# A nanobody against a bacterial ArsR-type protein

The starting design is a 122-residue nanobody (VHH) that sits against a largely helical face of a bacterial HTH arsR-type domain-containing protein.

Target sequence: MPPRTYHHPDTDEIAIPRVLFALSEPLRLNMVRMLAEQGETDSIDLGPELPRSTLTHHTSLLRESGVVFVRAEGRKCMIRLREDDLEARFPGLLGTVLTGYESAADDRGEADA

Starting nanobody sequence: QWQLVESGGGLVQAGGSLRLSCTASGFTSGIPVMGWYRQTAGNEREWVAFILSNGNTFYADSVKGRFTISRDNAKNTVYLQMNSLKPEDTAVYYCAALAPKSRGSPGLHLYWGQGTPVTVSS

Predicted structure:
Amino acid sequence: MPPRTYHHPDTDEIAIPRVLFALSEPLRLNMVRMLAEQGETDSIDLGPELPRSTLTHHTSLLRESGVVFVRAEGRKCMIRLREDDLEARFPGLLGTVLTGYESAADDRGEADA
Amino acid sequence: QWQLVESGGGLVQAGGSLRLSCTASGFTSGIPVMGWYRQTAGNEREWVAFILSNGNTFYADSVKGRFTISRDNAKNTVYLQMNSLKPEDTAVYYCAALAPKSRGSPGLHLYWGQGTPVTVSS
């Protein structure tokens, strides 16, 4: 039986259209927000009310896009953001998307750029 | 009731320039990402450039140094200045926006315009 390993794109293979598609689904965007707040997390805790096949579908899309890194830890599937890789490749993208329409607060009016 | 309306396409000689515009309307909140894709006959759409609401820009390798994307957030309008055009830039250019589906929704969706054709003759 082969070991559980996950394919991840190298940082230079990460493509902005695939990242944006991965972040366009509300469930996946919420998973990314959770990972940004709490760090590496067991996949079942990212979607505890989701069917397993739905959870796997969404986490696979995040992995294949390069947004997350997935590793096996015994029977667990541990997931973390590839924050540094995304920032190196696309400065400001993850932060802008995560705070996009919710950044309607007055701080956008500040005169420092 | 959202809308993305492209303009500025046309016929141009190789080495020439065109400026595309796309105006977004009917979106109830800010638009974090706007940009352009292009499509040639028989092929899938190819990403060209994106610009974030904070002003950061990203380009496909094939257009770096020749194309410049900019946006006017007050008008919800994105521009693509295309210089040093080549015959291989011939395509239908589609405006794209990544924006919330509805007010208060955490989700973002990718929206498309109808396209504006660009032809670069040699």

Every structure and binding outcome described here is computed rather than measured. Residues are numbered sequentially along each chain, not by an antibody scheme.

The starting interface is mostly hydrophobic. The binder's Val33, Tyr37, Trp47 and Phe50 cover a patch formed by target Ile16, Pro17 and Leu20. In the binder's CDR2 loop, Phe58 bridges target Ile16, Phe90 and Pro91, Leu52 lies against target Gly92, Leu93 and Thr96, and Asn56 hydrogen-bonds to the backbone of target Pro91. From CDR3, Leu108 reaches target Leu29 and Val97.

Each mutant is made from, and compared with, the current lead, which at first is this starting design.

## CDR3 and the aromatic residues of CDR2

Binder Leu108 rests against target Leu29 and Val97. What does L108S do?

Predicted affinity is far lower, and the mutant cannot be placed on the target with confidence. Serine is short and polar, so it probably leaves bare a hydrophobic patch that leucine covers.

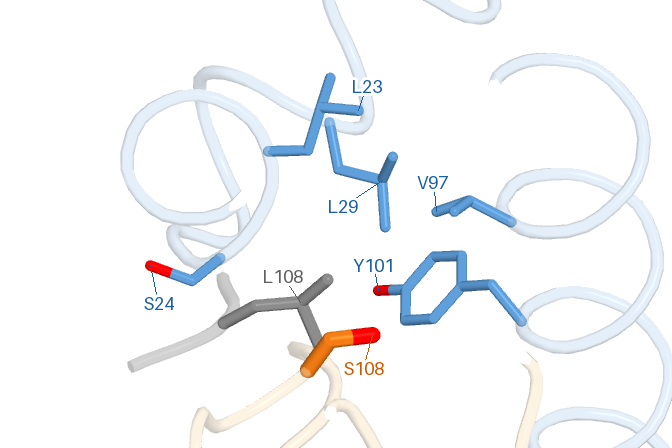
L108S near target Leu29, Val97 and Tyr101, with the old side chain in gray, the new one in orange and target residues in blue. Each close-up shows one of several predicted models, with close polar atoms joined by dashes; the discussion ignores those that don't recur across predictions.

Binder Ser105, also in CDR3, has no steady contact with the target. How does S105G fare?

The substitution is predicted to be harmless, but it brings no gain and is not kept. Gly105 grazes target Arg108, and the backbone of binder Lys101 gains a hydrogen bond to that arginine. An extra contact in a model need not make a better design.

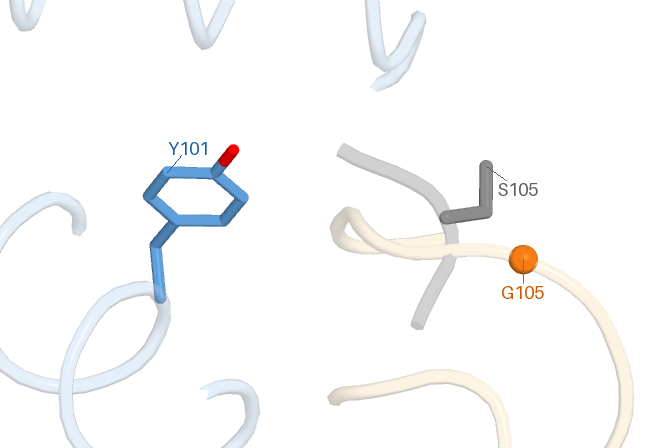
The binder's S105G site, with target Tyr101.

The ring of binder Phe58 meets target Ile16, Phe90 and Pro91. What follows from F58M?

Computed binding goes down, and no reliable pose emerges. Methionine is also hydrophobic, which suggests that this site depends on shape as well: a flat, rigid ring may span these residues better than a flexible chain does.

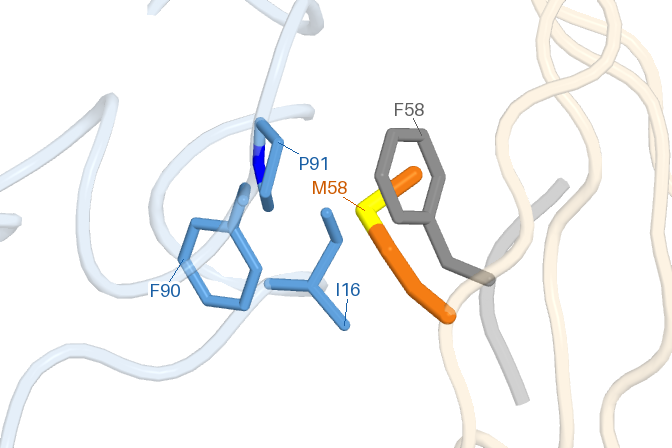
F58M beside target Ile16, Phe90 and Pro91.

Back at binder Leu108, next to target Leu29 and Val97, what is the effect of L108Y?

Predicted affinity is about the same, so leucine stays. Tyrosine keeps both contacts, adds packing against target Ser24 and Tyr101, and hydrogen-bonds to the backbone of target Val97 and Tyr101. Its own backbone also bonds to that of target Ser24. Taken with the serine result, this suggests that nonpolar bulk is what counts, while the new hydrogen bonds may only repay the cost of taking polar groups out of water.

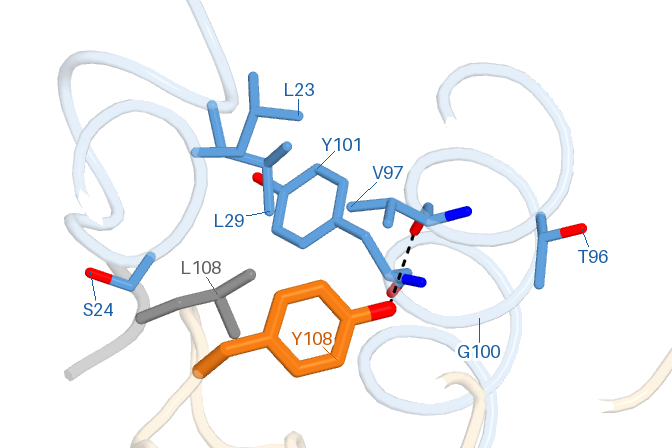
L108Y among target Ser24, Leu29, Val97 and Tyr101.

Binder Phe50 covers target Ile16 and Leu20. How does the calculation treat F50K?

It strongly disfavors the mutant and finds no dependable placement for it. The likely cause is that lysine removes a broad ring and brings a charge against side chains that cannot compensate for it.

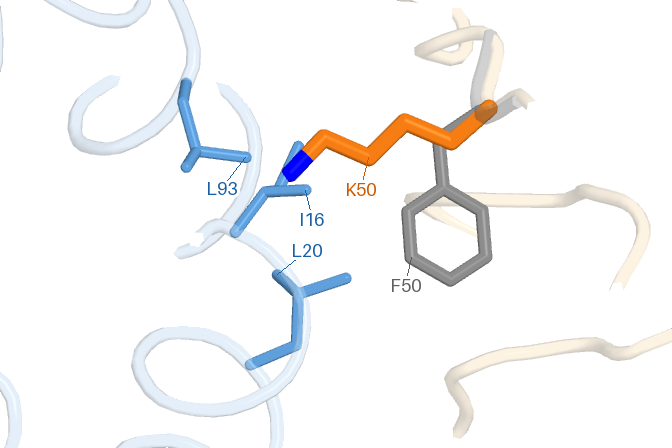
F50K laid onto the earlier design's pose, with target Ile16, Leu20 and Leu93.

## Around target Leu20, Ser24 and Pro91

Binder Leu98, in CDR3, only brushes target Leu20, Ser24 and Val97. What happens with L98F?

Predicted affinity is higher, and this mutant becomes the current lead. Phe98 settles against target Leu20, while binder Pro106 gains a contact with target Tyr101. The larger ring plausibly fills space that leucine leaves open and helps seat the rest of the loop.

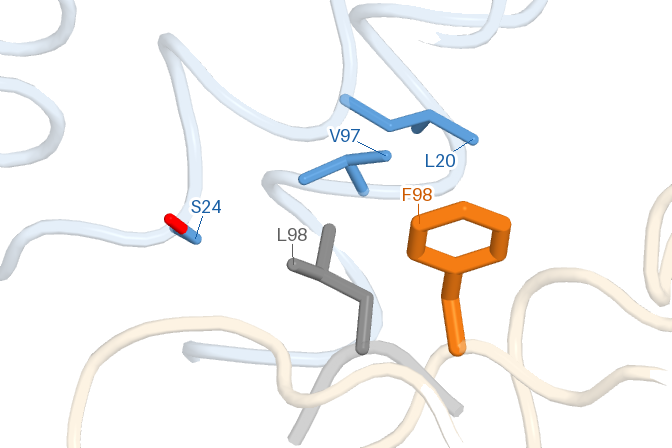
L98F with target Leu20, Ser24 and Val97.

Binder Asn56 hydrogen-bonds to the backbone of target Pro91. What does N56F bring?

The substitution is predicted to be harmful. The ring lies against target Pro91 and Gly92, but the hydrogen bond is gone, and binder Arg103 loses its packing against target Asp107. The added nonpolar contact apparently does not make up for these losses.

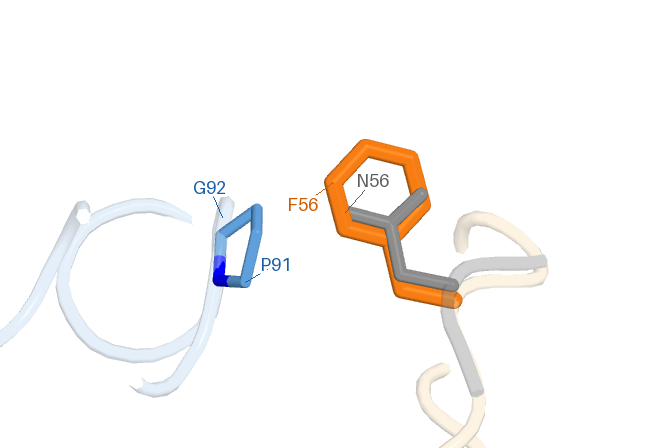
N56F next to target Pro91 and Gly92.

Binder Gly107 lies just within reach of target Leu23, Ser24, Leu29 and Tyr101. How does G107L turn out?

Computed binding goes down sharply, leaving no trustworthy pose. Light contacts around a glycine do not necessarily mark an empty pocket. The loop may pass too close to the target to fit a side chain, or need backbone angles that glycine adopts most easily.

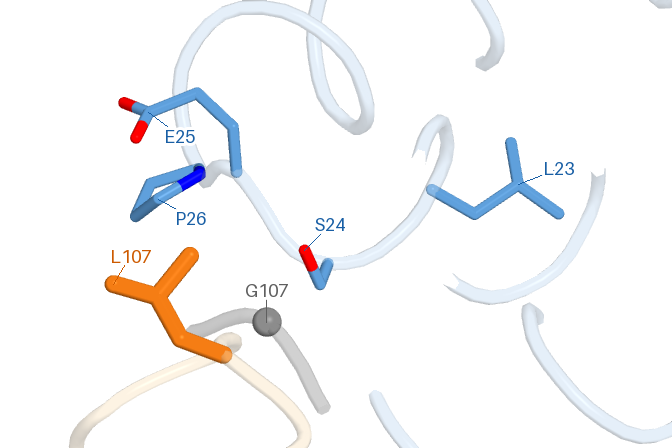
G107L laid onto the earlier design's pose, with target Leu23, Ser24, Glu25 and Pro26.

What if binder Asn56, with its hydrogen bond to target Pro91, is instead changed by N56M?

Predicted affinity is lower. Methionine touches target Pro91 without the hydrogen bond; elsewhere, binder Phe98 gains contact with target Ser24 and binder Pro106 loses target Pro26. Since both a rigid and a flexible nonpolar replacement fall short, asparagine's polar bond is probably what matters here.

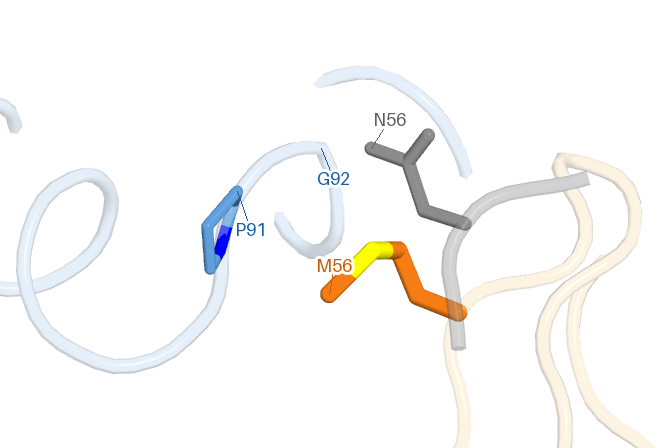
N56M alongside target Pro91 and Gly92.

## CDR1 and the length of CDR3

Binder Ser29, in CDR1, makes no lasting contact with the target. What is the result of S29F?

The calculation favors it, and the current lead now carries S29F/L98F. Phe29 has no steady target contact in this mutant either, so the contacts do not explain the gain.

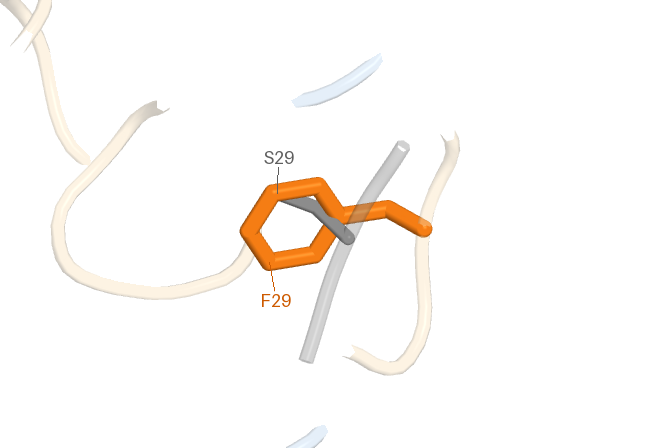
The binder's S29F site, with no target residue close enough to be drawn.

Binder Phe98 leans on target Leu20. How does F98V compare?

Computed binding goes down. Valine still reaches target Leu20, but the nanobody shifts its position. With phenylalanine favored over both leucine and valine, the site appears to need a large side chain to make this contact comfortably.

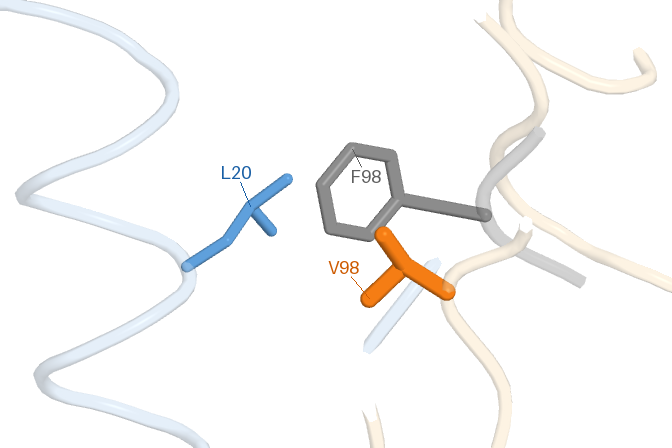
F98V beside target Leu20.

In the current lead, binder Gly107 skims target Ser24, Pro26, Leu29 and Tyr101. What does G107F do?

This mutant is disfavored by the calculation. The ring finds target Pro26 and the pose moves, perhaps to make room for it.

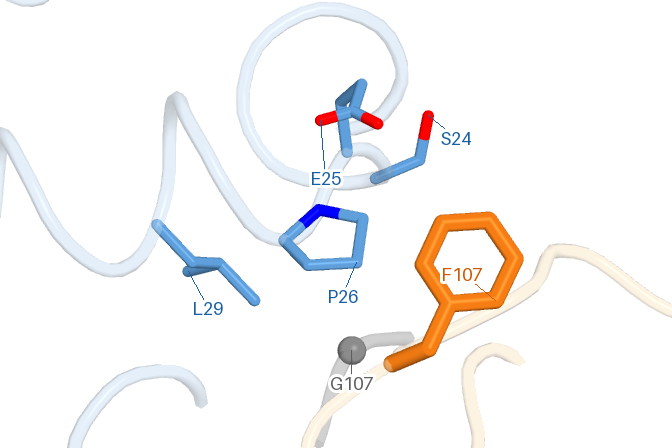
G107F with target Ser24, Glu25, Pro26 and Leu29.

Next door, binder Pro106 contacts target Pro26 and Tyr101. What comes of P106V?

Predicted affinity is essentially unchanged, and proline is retained. Valine keeps the contact with target Pro26 and gives up the one with Tyr101. Neither that contact nor proline's rigid ring seems essential when another small nonpolar residue stands in.

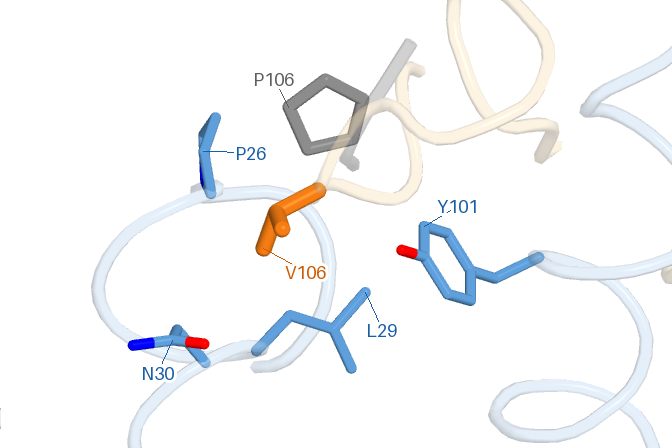
P106V near target Pro26, Leu29, Asn30 and Tyr101.

## Along the target's Thr96 helix and beside its Pro26

Binder Leu52 sits against target Leu93 and Thr96. How does the design respond to L52D?

The substitution is predicted to be very harmful, and the complex has no well-defined arrangement. Aspartate resembles leucine in its branching but is charged. Burying it against target Leu93 would probably cost both its hydration and the hydrophobic contact.

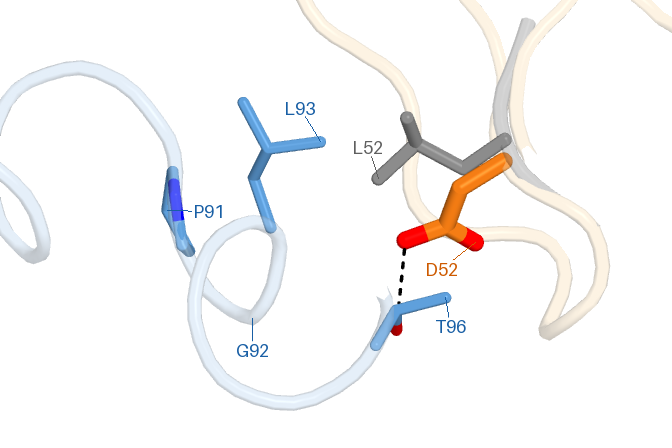
L52D among target Pro91, Gly92, Leu93 and Thr96.

Binder Lys101, in CDR3, has no consistent partner on the target. What is the effect of K101P?

Computed binding goes up, making S29F/L98F/K101P the current lead. Pro101 has no steady target contact itself, but binder Phe29 and Pro100 both gain contact with target Ala104, while binder Pro106 lets go of target Pro26. Proline restricts the backbone and may hold CDR3 in a shape that suits the target helix.

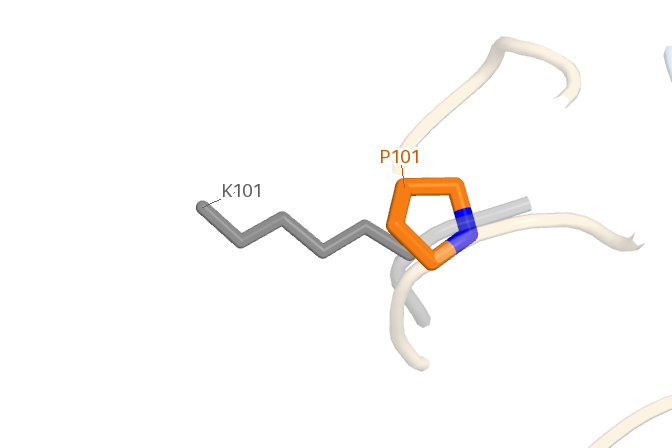
The binder's K101P site, with no target residue near enough to be drawn.

Binder Pro32, in CDR1, makes glancing contact with target Thr96 and Gly100. What follows from P32L?

Predicted affinity is much lower, and the calculation cannot settle on a pose. Such light contacts hardly account for so large a loss. Proline may shape CDR1 next to binder Val33, or leucine may be too large for the space by the helix.

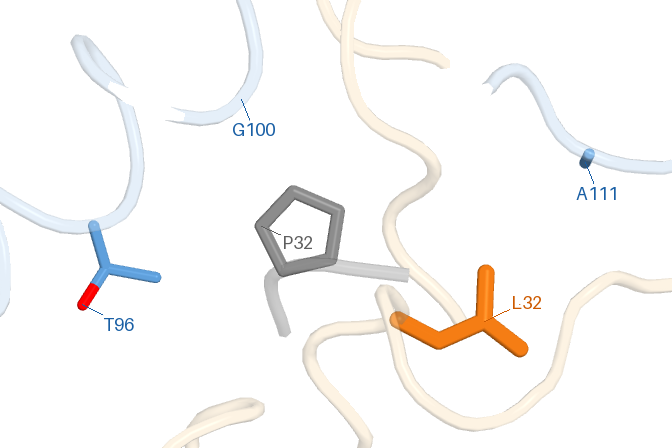
P32L with target Thr96, Gly100 and Ala111.

Binder Gly107 still lightly touches target Ser24, Pro26, Leu29 and Tyr101. How does G107P fare?

The calculation disfavors it. Proline rests against target Pro26, and binder Phe29 loses a contact with target Asp107. Leucine, phenylalanine and proline all do worse than glycine, and the penalty does not simply follow size, so both tight space and backbone geometry may contribute.

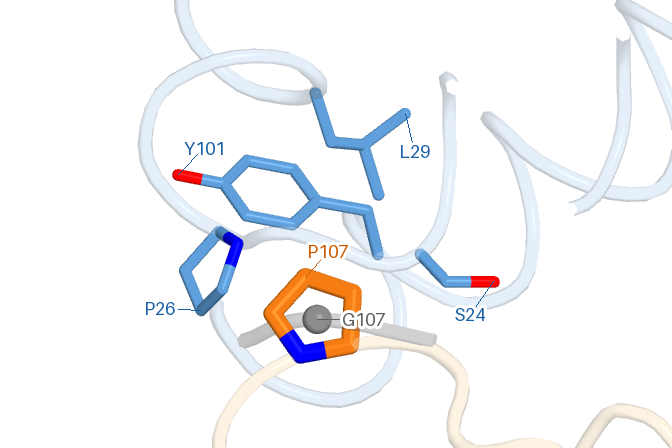
G107P beside target Ser24, Pro26, Leu29 and Tyr101.

Binder Ser53, in CDR2, just reaches target Thr96. What happens with S53I?

Computed binding holds about level, and the substitution is not carried forward. Isoleucine likewise only grazes target Thr96, and binder Phe29 loses its contact with target Asp107. The position probably lies at the rim, where extra nonpolar surface has little to cover.

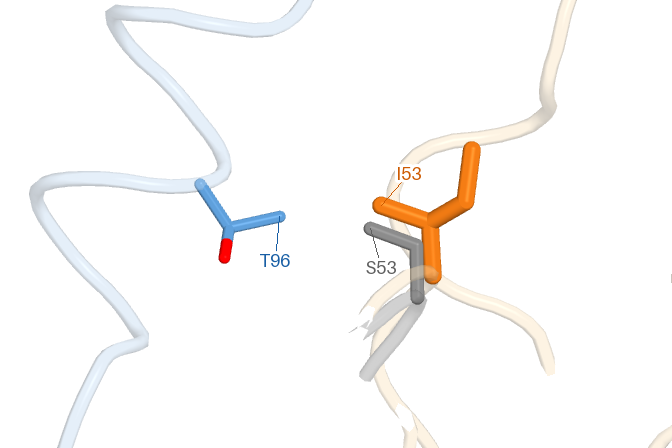
S53I next to target Thr96.

## The interface as a whole

The best design overall is S29F/L98F/K101P. Its predicted affinity is far higher than that of the starting design, although the modelled interface is only moderately confident.

Final nanobody sequence: QWQLVESGGGLVQAGGSLRLSCTASGFTFGIPVMGWYRQTAGNEREWVAFILSNGNTFYADSVKGRFTISRDNAKNTVYLQMNSLKPEDTAVYYCAAFAPPSRGSPGLHLYWGQGTPVTVSS

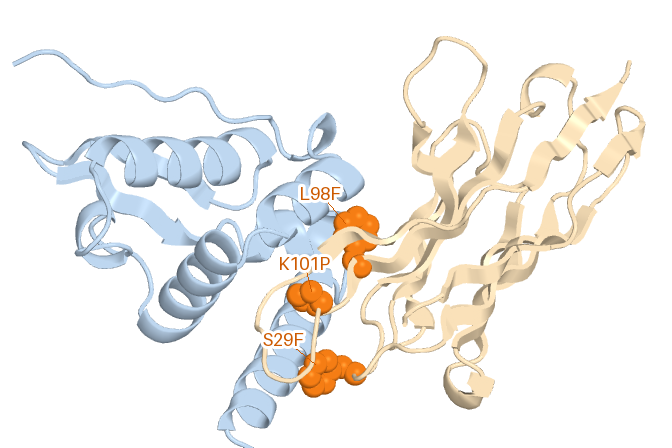
The whole final complex, with the target in pale blue, the binder in pale orange and the S29F/L98F/K101P side chains as orange spheres.

The predictions favor a binder that covers target Ile16, Pro17 and Leu20 with nonpolar side chains, here Val33, Trp47, Phe50, Phe58 and Phe98. Phenylalanine is preferred to the alternatives tried at binder positions 50, 58 and 98. Beside this core, the calculation favors leucine at binder position 52 against target Leu93, and leucine or tyrosine at binder position 108 against target Val97. Binder position 56 does best with asparagine, which can hydrogen-bond to the backbone of target Pro91.

Farther along the target, binder Phe29 and Pro100 meet target Ala104, binder Arg103 forms salt bridges with target Asp107 and Glu110, and the backbone of binder Gly104 bonds to target Arg108, though no mutant isolates the worth of these contacts. Loop shape also seems to count, since the predictions favor proline at binder positions 32 and 101 and glycine at 107, none of which has much direct contact. Binder positions 53, 105 and 106 tolerate the substitutions tried.

The predictions argue against putting a charge at binder position 50 or 52, shrinking 98 or 108, removing the ring at 58, trading the hydrogen bond at 56 for nonpolar contact, and adding bulk at 32 or 107.